Scientist: The binder covers a surface of strands, surrounding loops and a helical stretch on a DUF4847 domain-containing protein from Bacteroidota.

The target sequence is: MRKKLIVLLLFAFMLNSCNDTATEITYRYDNTVIKRVDKRDRTTFYYNRIDSDSPKIWVEYSGINDGFSGYLRFEGNGKVSILSGDGYFQSSNIDTSKFKYKRILAHQRPDLGENVCFIQLATKYEQEKNLNTGTRIKVNYKDTKD

The starting minibinder, which carries the mutations, is: MRERIREMYDEVFEYVDENPELFPPNMEVHLKPFFNRRGELEYEFYIYDPGKGWIEFPPFRDLESFKEAVRRRLRR

Co-folded model of the target and the binder:
Amino acid sequence: MRKKLIVLLLFAFMLNSCNDTATEITYRYDNTVIKRVDKRDRTTFYYNRIDSDSPKIWVEYSGINDGFSGYLRFEGNGKVSILSGDGYFQSSNIDTSKFKYKRILAHQRPDLGENVCFIQLATKYEQEKNLNTGTRIKVNYKDTKD
Amino acid sequence: MRERIREMYDEVFEYVDENPELFPPNMEVHLKPFFNRRGELEYEFYIYDPGKGWIEFPPFRDLESFKEAVRRRLRR
């Protein structure tokens, strides 16, 4: 009994000591919400709620594609686009009338501003850039334990 | 490998943060890891400057090469 309990506690402690913190970021414009979750193996953008059935777009980190940069554009009427020339974005449960990814070339860079913000893996840098854009997208950066 | 890429991101953006004279607030730094023809890890980077547009740089493999490239191209 006591040896099994000790081994179990050590195992649980080791799992908790991995210090794998998920960062949750909320982007809000009017009544439209995008939630971003950064984990060790991917960054996922969820339409509205973090839910397995929600439309989602993500970059999976495989050691080859461990970065991204781009833009969120809130199109109006609940529509949001992720625009990027970087990163390998994948999607599931997408209703493209509401939430989509569009690969863009350099000359297709959107002007930052009211309904467009910068996004990047380096979230401190992302936050600093967005403070200087005049965007009305409200962004909340929160660390959560996973 | 993933940890190596994350360390490079941290070091690059720490340098960017520490050198605002090279990287004014309106400037966007983009970093993209890739594997070259020999299977070696390299980093593409490119910079958007509102006054000049996109500025392209040769790929780098270490932080000192990044620093040298930006000092040469962004400031005299």

Colleague: All structures and outcomes here are computed, not measured. The binder's first helix lies along target Asp66, Leu121 and Tyr125, while its strands meet target Tyr71, Phe118 and Arg109. Each trial is compared with the parent, the best design so far.

Scientist: Is it true that histidine in place of Asp17, with isoleucine in place of Leu31, would leave binding unaffected?

Colleague: No, predicted binding rises, and this becomes the parent. Asp17 forms a salt bridge with target Lys124 but sits near the like-charged Glu128. Histidine gives up that bridge, hydrogen-bonds to Glu128 and packs against it and Tyr125. Relieving the repulsion may help, though the mutations aren't separated. Neither residue at binder position 31 makes steady target contact.

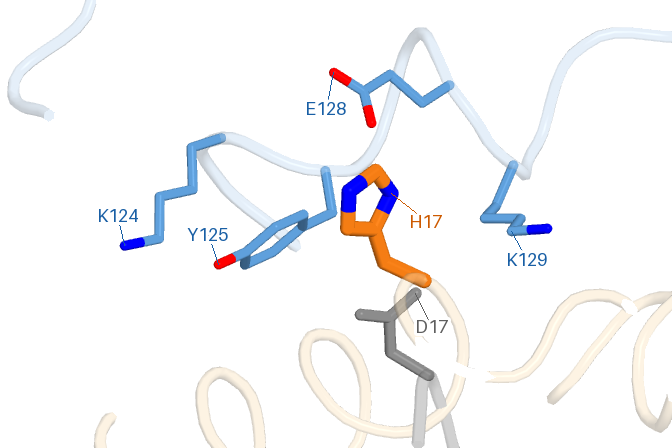
Histidine in place of Asp17 near target Lys124, Tyr125 and Glu128, with the old side chain gray, the new orange and target residues blue. Dashes in these pictures mark polar contacts in a single prediction; only those that persist from model to model count as bonds in the text.

Scientist: With proline in place of Glu3, glutamine in place of Tyr9 and glutamate in place of Met27, does it hold on as well?

Colleague: No, it is predicted to hold far less well, with no reliable pose from which to read new contacts. In the parent, Glu3 pairs with target Arg40, Tyr9 packs against target Leu121, and Met27 only grazes the target. Proline removes a charge and may disturb the helix, while glutamine offers less hydrophobic surface.

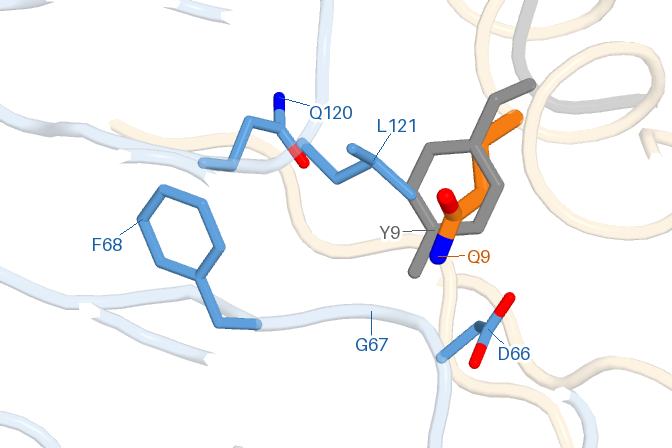
Glutamine in place of Tyr9, overlaid on the parent's pose, near target Gly67 and Leu121.

Scientist: Does binding get worse or better with asparagine in place of Arg2, phenylalanine in place of Arg6 and leucine in place of Glu28?

Colleague: Far worse, most likely, and the placement becomes uncertain. Arg2 pairs with target Asp66, and Arg6 hydrogen-bonds to target Arg40's backbone. Glu28 bonds to target Tyr71 and pairs with Arg109, which leucine cannot do. Any of these losses could matter.

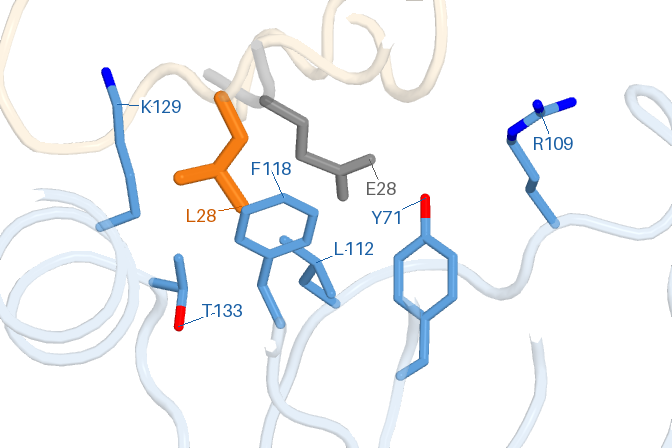
Leucine in place of Glu28, near target Tyr71, Arg109 and Phe118.

Scientist: Is it a worse binder with aspartate in place of Glu3 and lysine in place of His30?

Colleague: Yes, far worse by prediction, with no dependable pose. Aspartate keeps the charge but may fall short of target Arg40. His30 hydrogen-bonds to target Ser69 and packs against Phe118, and lysine swaps its ring for a flexible, charged chain. Neither mutation can be blamed alone.

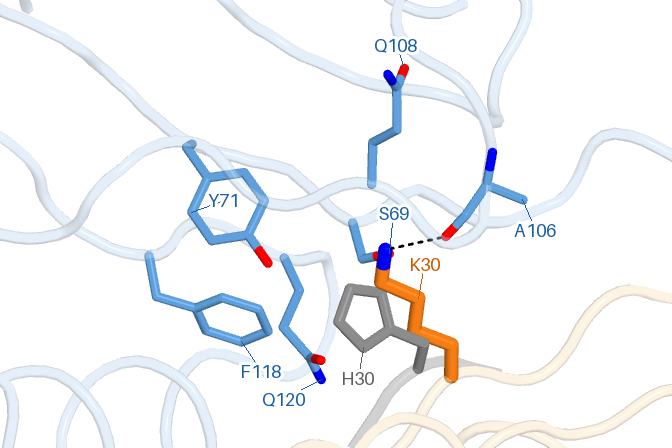
Lysine in place of His30, near target Ser69, Tyr71 and Phe118.

Scientist: Would glutamine in place of Asp10 and isoleucine in place of His30 leave binding unaffected?

Colleague: No, computed binding drops sharply, and the docking is unresolved. Asp10 only brushes target Thr123 and Tyr125. Isoleucine's side chain cannot hydrogen-bond to target Ser69 as His30 does, which may contribute.

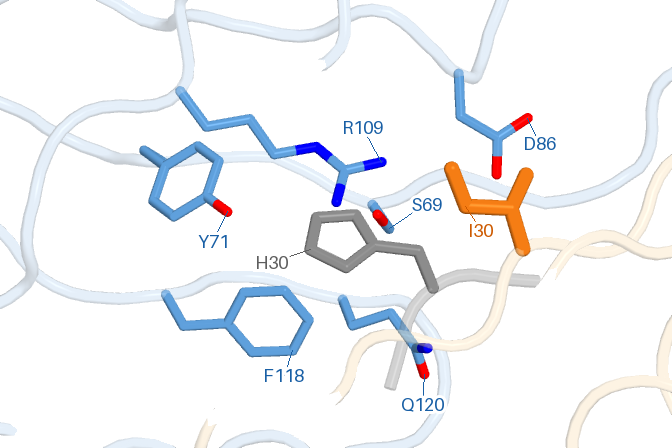
Isoleucine in place of His30, near target Ser69 and Phe118.

Scientist: Does it hold on as well with glutamine in place of Met27, phenylalanine in place of His30 and tyrosine in place of Trp54?

Colleague: No, the predicted hold is far weaker, without a trustworthy pose. Met27 makes little contact. Phenylalanine keeps a ring at 30 but no hydrogen-bonding atoms, and tyrosine offers a smaller face than Trp54 lays against target Arg109.

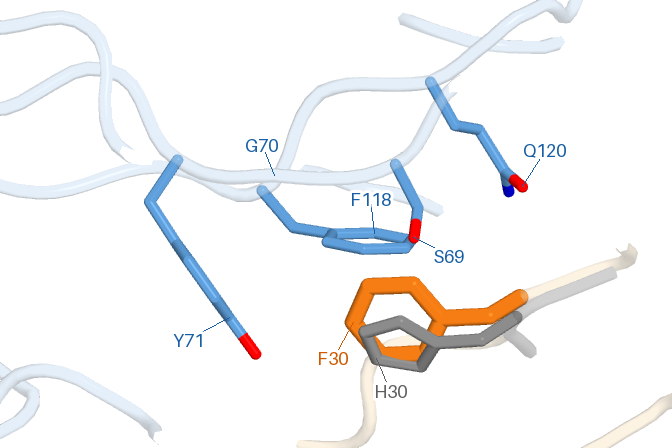
Phenylalanine in place of His30, overlaid on the parent's pose, near target Ser69 and Phe118.

Scientist: Is binding worse or better with aspartate in place of His17, aspartate in place of Asn26 and lysine in place of His30?

Colleague: Much worse, most likely, and no clear pose emerges. Aspartate at 17 would restore the negative charge beside target Glu128, a plausible cost. However, His30's contacts are also at stake, while Asn26 just skims target Thr133.

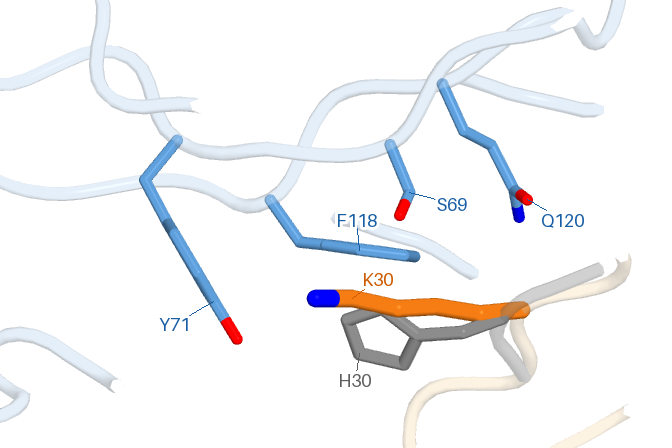
Lysine in place of His30, overlaid on the parent's pose, near target Ser69 and Tyr71.

Scientist: Is it a worse binder with tryptophan in place of Tyr9, isoleucine in place of Val16 and tyrosine in place of Phe35?

Colleague: Yes, it is expected to bind far worse. Position 9 leaves target Leu121 for Gln120, Ala122 and Tyr125. Ile16 reaches target Tyr125, and Tyr35 settles against target Gly63. But the pose shifts, and binder Arg6 and Phe13 lose packing on target Leu121 and Gln120, respectively. The added bulk may push the helix out of position.

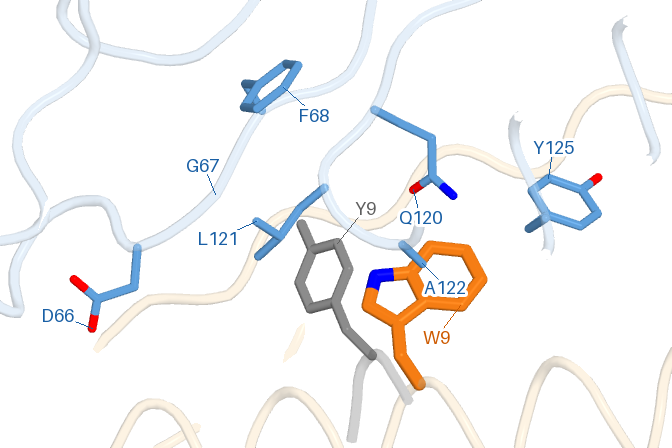
Tryptophan in place of Tyr9, near target Gln120, Leu121, Ala122 and Tyr125.

Scientist: Would binding be unaffected by glutamate in place of Val16 and histidine in place of Ile31?

Colleague: No, modelled binding falls steeply, leaving no credible pose. Neither original residue steadily touches the target, so contacts don't explain this. Polar replacements might unsettle the binder's own packing.

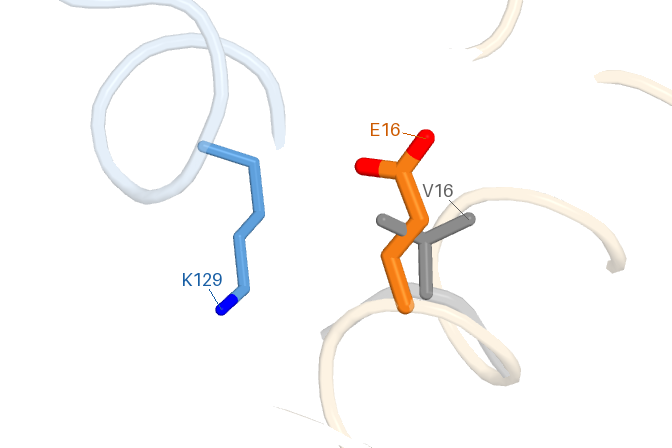
Glutamate in place of Val16, overlaid on the parent's pose, near target Lys129.

Scientist: With valine in place of Pro25 and phenylalanine in place of Tyr46, does it hold on as well?

Colleague: No, it is predicted to hold less well. Pro25 hardly meets the target, whereas valine packs against target Asn132 and Thr133 and makes a backbone hydrogen bond to Lys129. Position 46 has no steady contact either way. These gains don't explain the decline; perhaps proline usefully stiffens the loop.

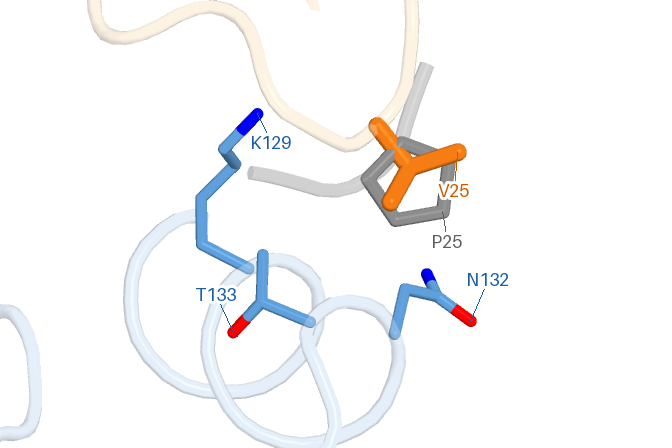
Valine in place of Pro25, near target Lys129, Asn132 and Thr133.

Scientist: Does binding get worse or better with alanine in place of Met1, histidine in place of Arg6 and aspartate in place of Glu28?

Colleague: Far worse, most likely, with the placement in doubt. Met1 is marginal to the interface. The shorter histidine may miss Arg6's target partners, Arg40 and Leu121, and aspartate may not span target Tyr71 and Arg109 as Glu28 does.

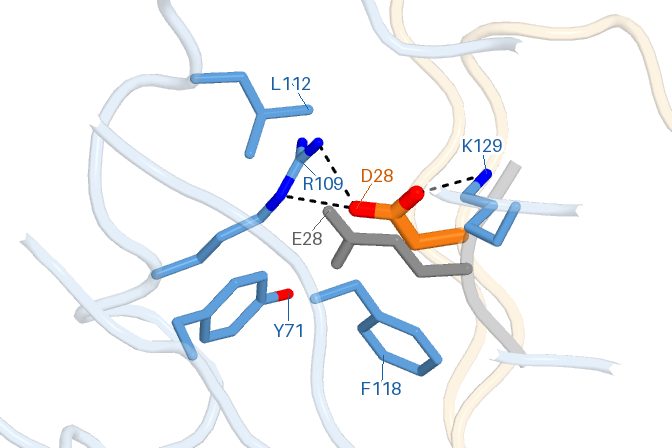
Aspartate in place of Glu28, near target Tyr71 and Arg109.

Scientist: Is it a worse binder with glycine in place of Tyr9, arginine in place of Tyr48 and glutamine in place of Glu56?

Colleague: Yes, far worse in the prediction, which finds no firm pose. Glycine removes the ring against target Leu121 and tends to destabilize helices. Arginine puts a positive charge where Tyr48 rests on target Arg109, possibly repelling it. Glu56 has no steady target contact.

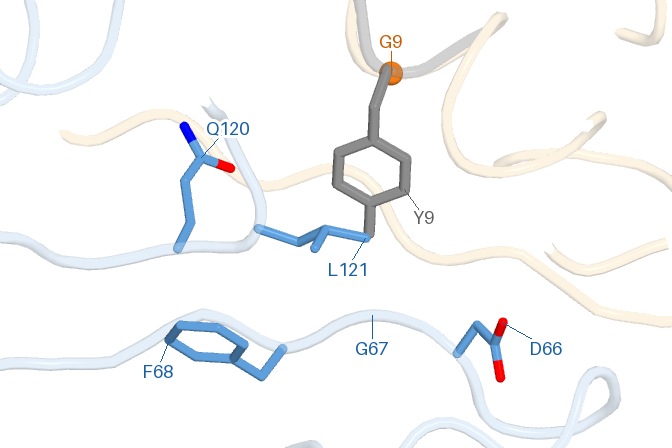
Glycine in place of Tyr9, overlaid on the parent's pose, near target Gly67 and Leu121.

Scientist: Would phenylalanine in place of His17 and alanine in place of Tyr48 leave binding unaffected?

Colleague: No, expected binding drops a long way, and the pose is uncertain. Phenylalanine cannot make His17's hydrogen bond to target Glu128, and alanine removes the ring against target Arg109. Either could be responsible.

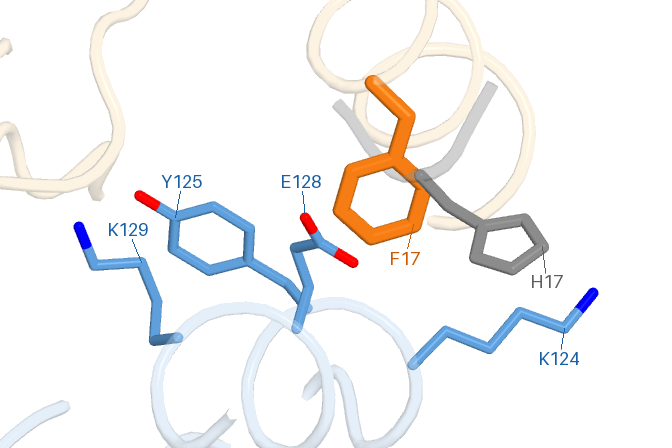
Phenylalanine in place of His17, near target Tyr125 and Glu128.

Scientist: Does it hold on as well with histidine in place of Arg2 and tyrosine in place of His30?

Colleague: No, the computed hold is much weaker, with no convincing placement. Arg2, though near the like-charged target Arg40, bonds to Tyr61's backbone and pairs with Asp66. Histidine is shorter and mostly neutral. Tyrosine may be too bulky for His30's spot by target Ser69.

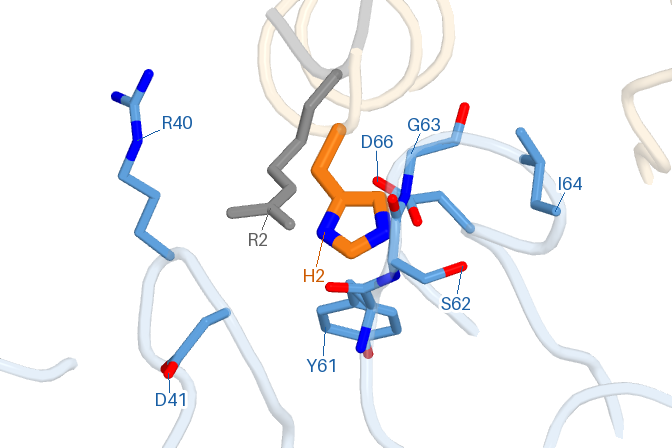
Histidine in place of Arg2, overlaid on the parent's pose, near target Arg40, Tyr61 and Asp66.

Scientist: Is binding worse or better with asparagine in place of Phe23, leucine in place of Phe35 and methionine in place of Tyr46?

Colleague: Far worse, most likely, with no settled pose. Only Phe35 touches the target, lightly, at Gly63 and Ile64, so contacts explain little. Losing these aromatic rings may loosen the binder's fold.

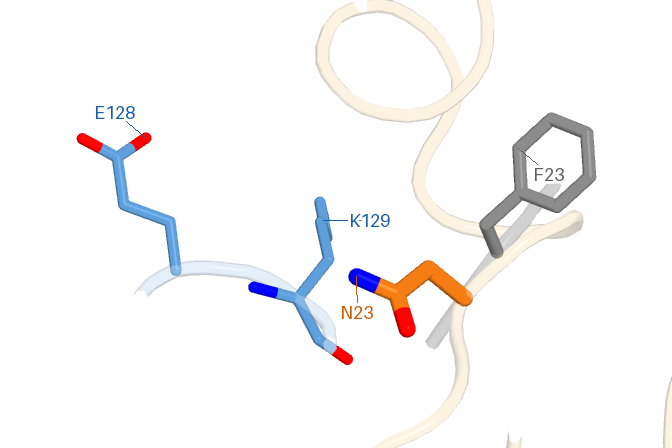
Asparagine in place of Phe23, overlaid on the parent's pose, near target Glu128 and Lys129.

Scientist: Is it a worse binder with glutamate in place of Arg4, aspartate in place of Asn26 and lysine in place of His30?

Colleague: No, it is predicted to bind far better and becomes the parent. Lys30 leaves target Ser69 and Phe118, packs against Tyr71, and hydrogen-bonds to it and to the backbones of Ala106 and Gln108. Lysine's length and amino group suit such oxygen partners. The pose shifts, bringing binder Lys32 onto target Asp86 and binder Val16 and Val29 onto target Tyr125, while binder Arg2 and Arg6 lose contacts.

Position 4 has no steady contact either way, and Asp26 only grazes target Lys129. Yet Lys30 fares badly in both earlier combinations, one including Asp26, so the gain seems to depend on having Glu4, keeping His17, or both.

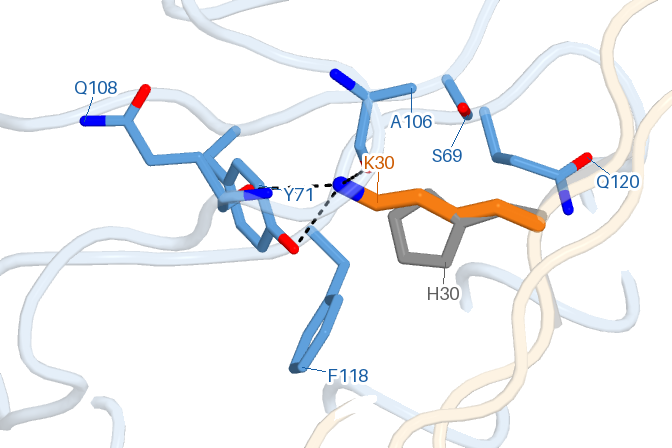
Lysine in place of His30, near target Tyr71, Ala106 and Gln108.

Scientist: Which design is best overall?

Colleague: That one, with a confidently modelled interface and far better predicted binding than the start. It carries forward Glu4, His17, Asp26, Lys30 and Ile31.

Its sequence is: MREEIREMYDEVFEYVHENPELFPPDMEVKIKPFFNRRGELEYEFYIYDPGKGWIEFPPFRDLESFKEAVRRRLRR

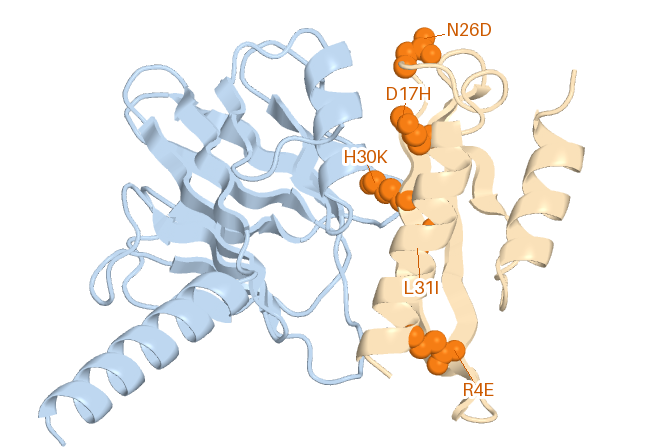
The final complex, with the target pale blue, the binder pale orange and side chains differing from the start as orange spheres.

Scientist: So what does this target want from a binder?

Colleague: Along the binder's helix, the predictions favor Glu3 against target Arg40, aromatic Tyr9 and Phe13 over the target stretch from Gln120 to Tyr125, and a hydrogen-bonding histidine at 17 beside target Glu128. On the strands, they favor a long acidic residue at 28 between target Tyr71 and Arg109, rings at 48 and 54 against that arginine, and, in the right combination, lysine at 30 reaching target Tyr71 and the nearby loop backbone.

They disfavor resizing Tyr9, shortening Glu3 or Glu28, hydrophobic residues at 30, a negative charge at 17, and polar replacements for hydrophobic residues that may support the fold. Since every trial combines mutations, each of these preferences is an inference.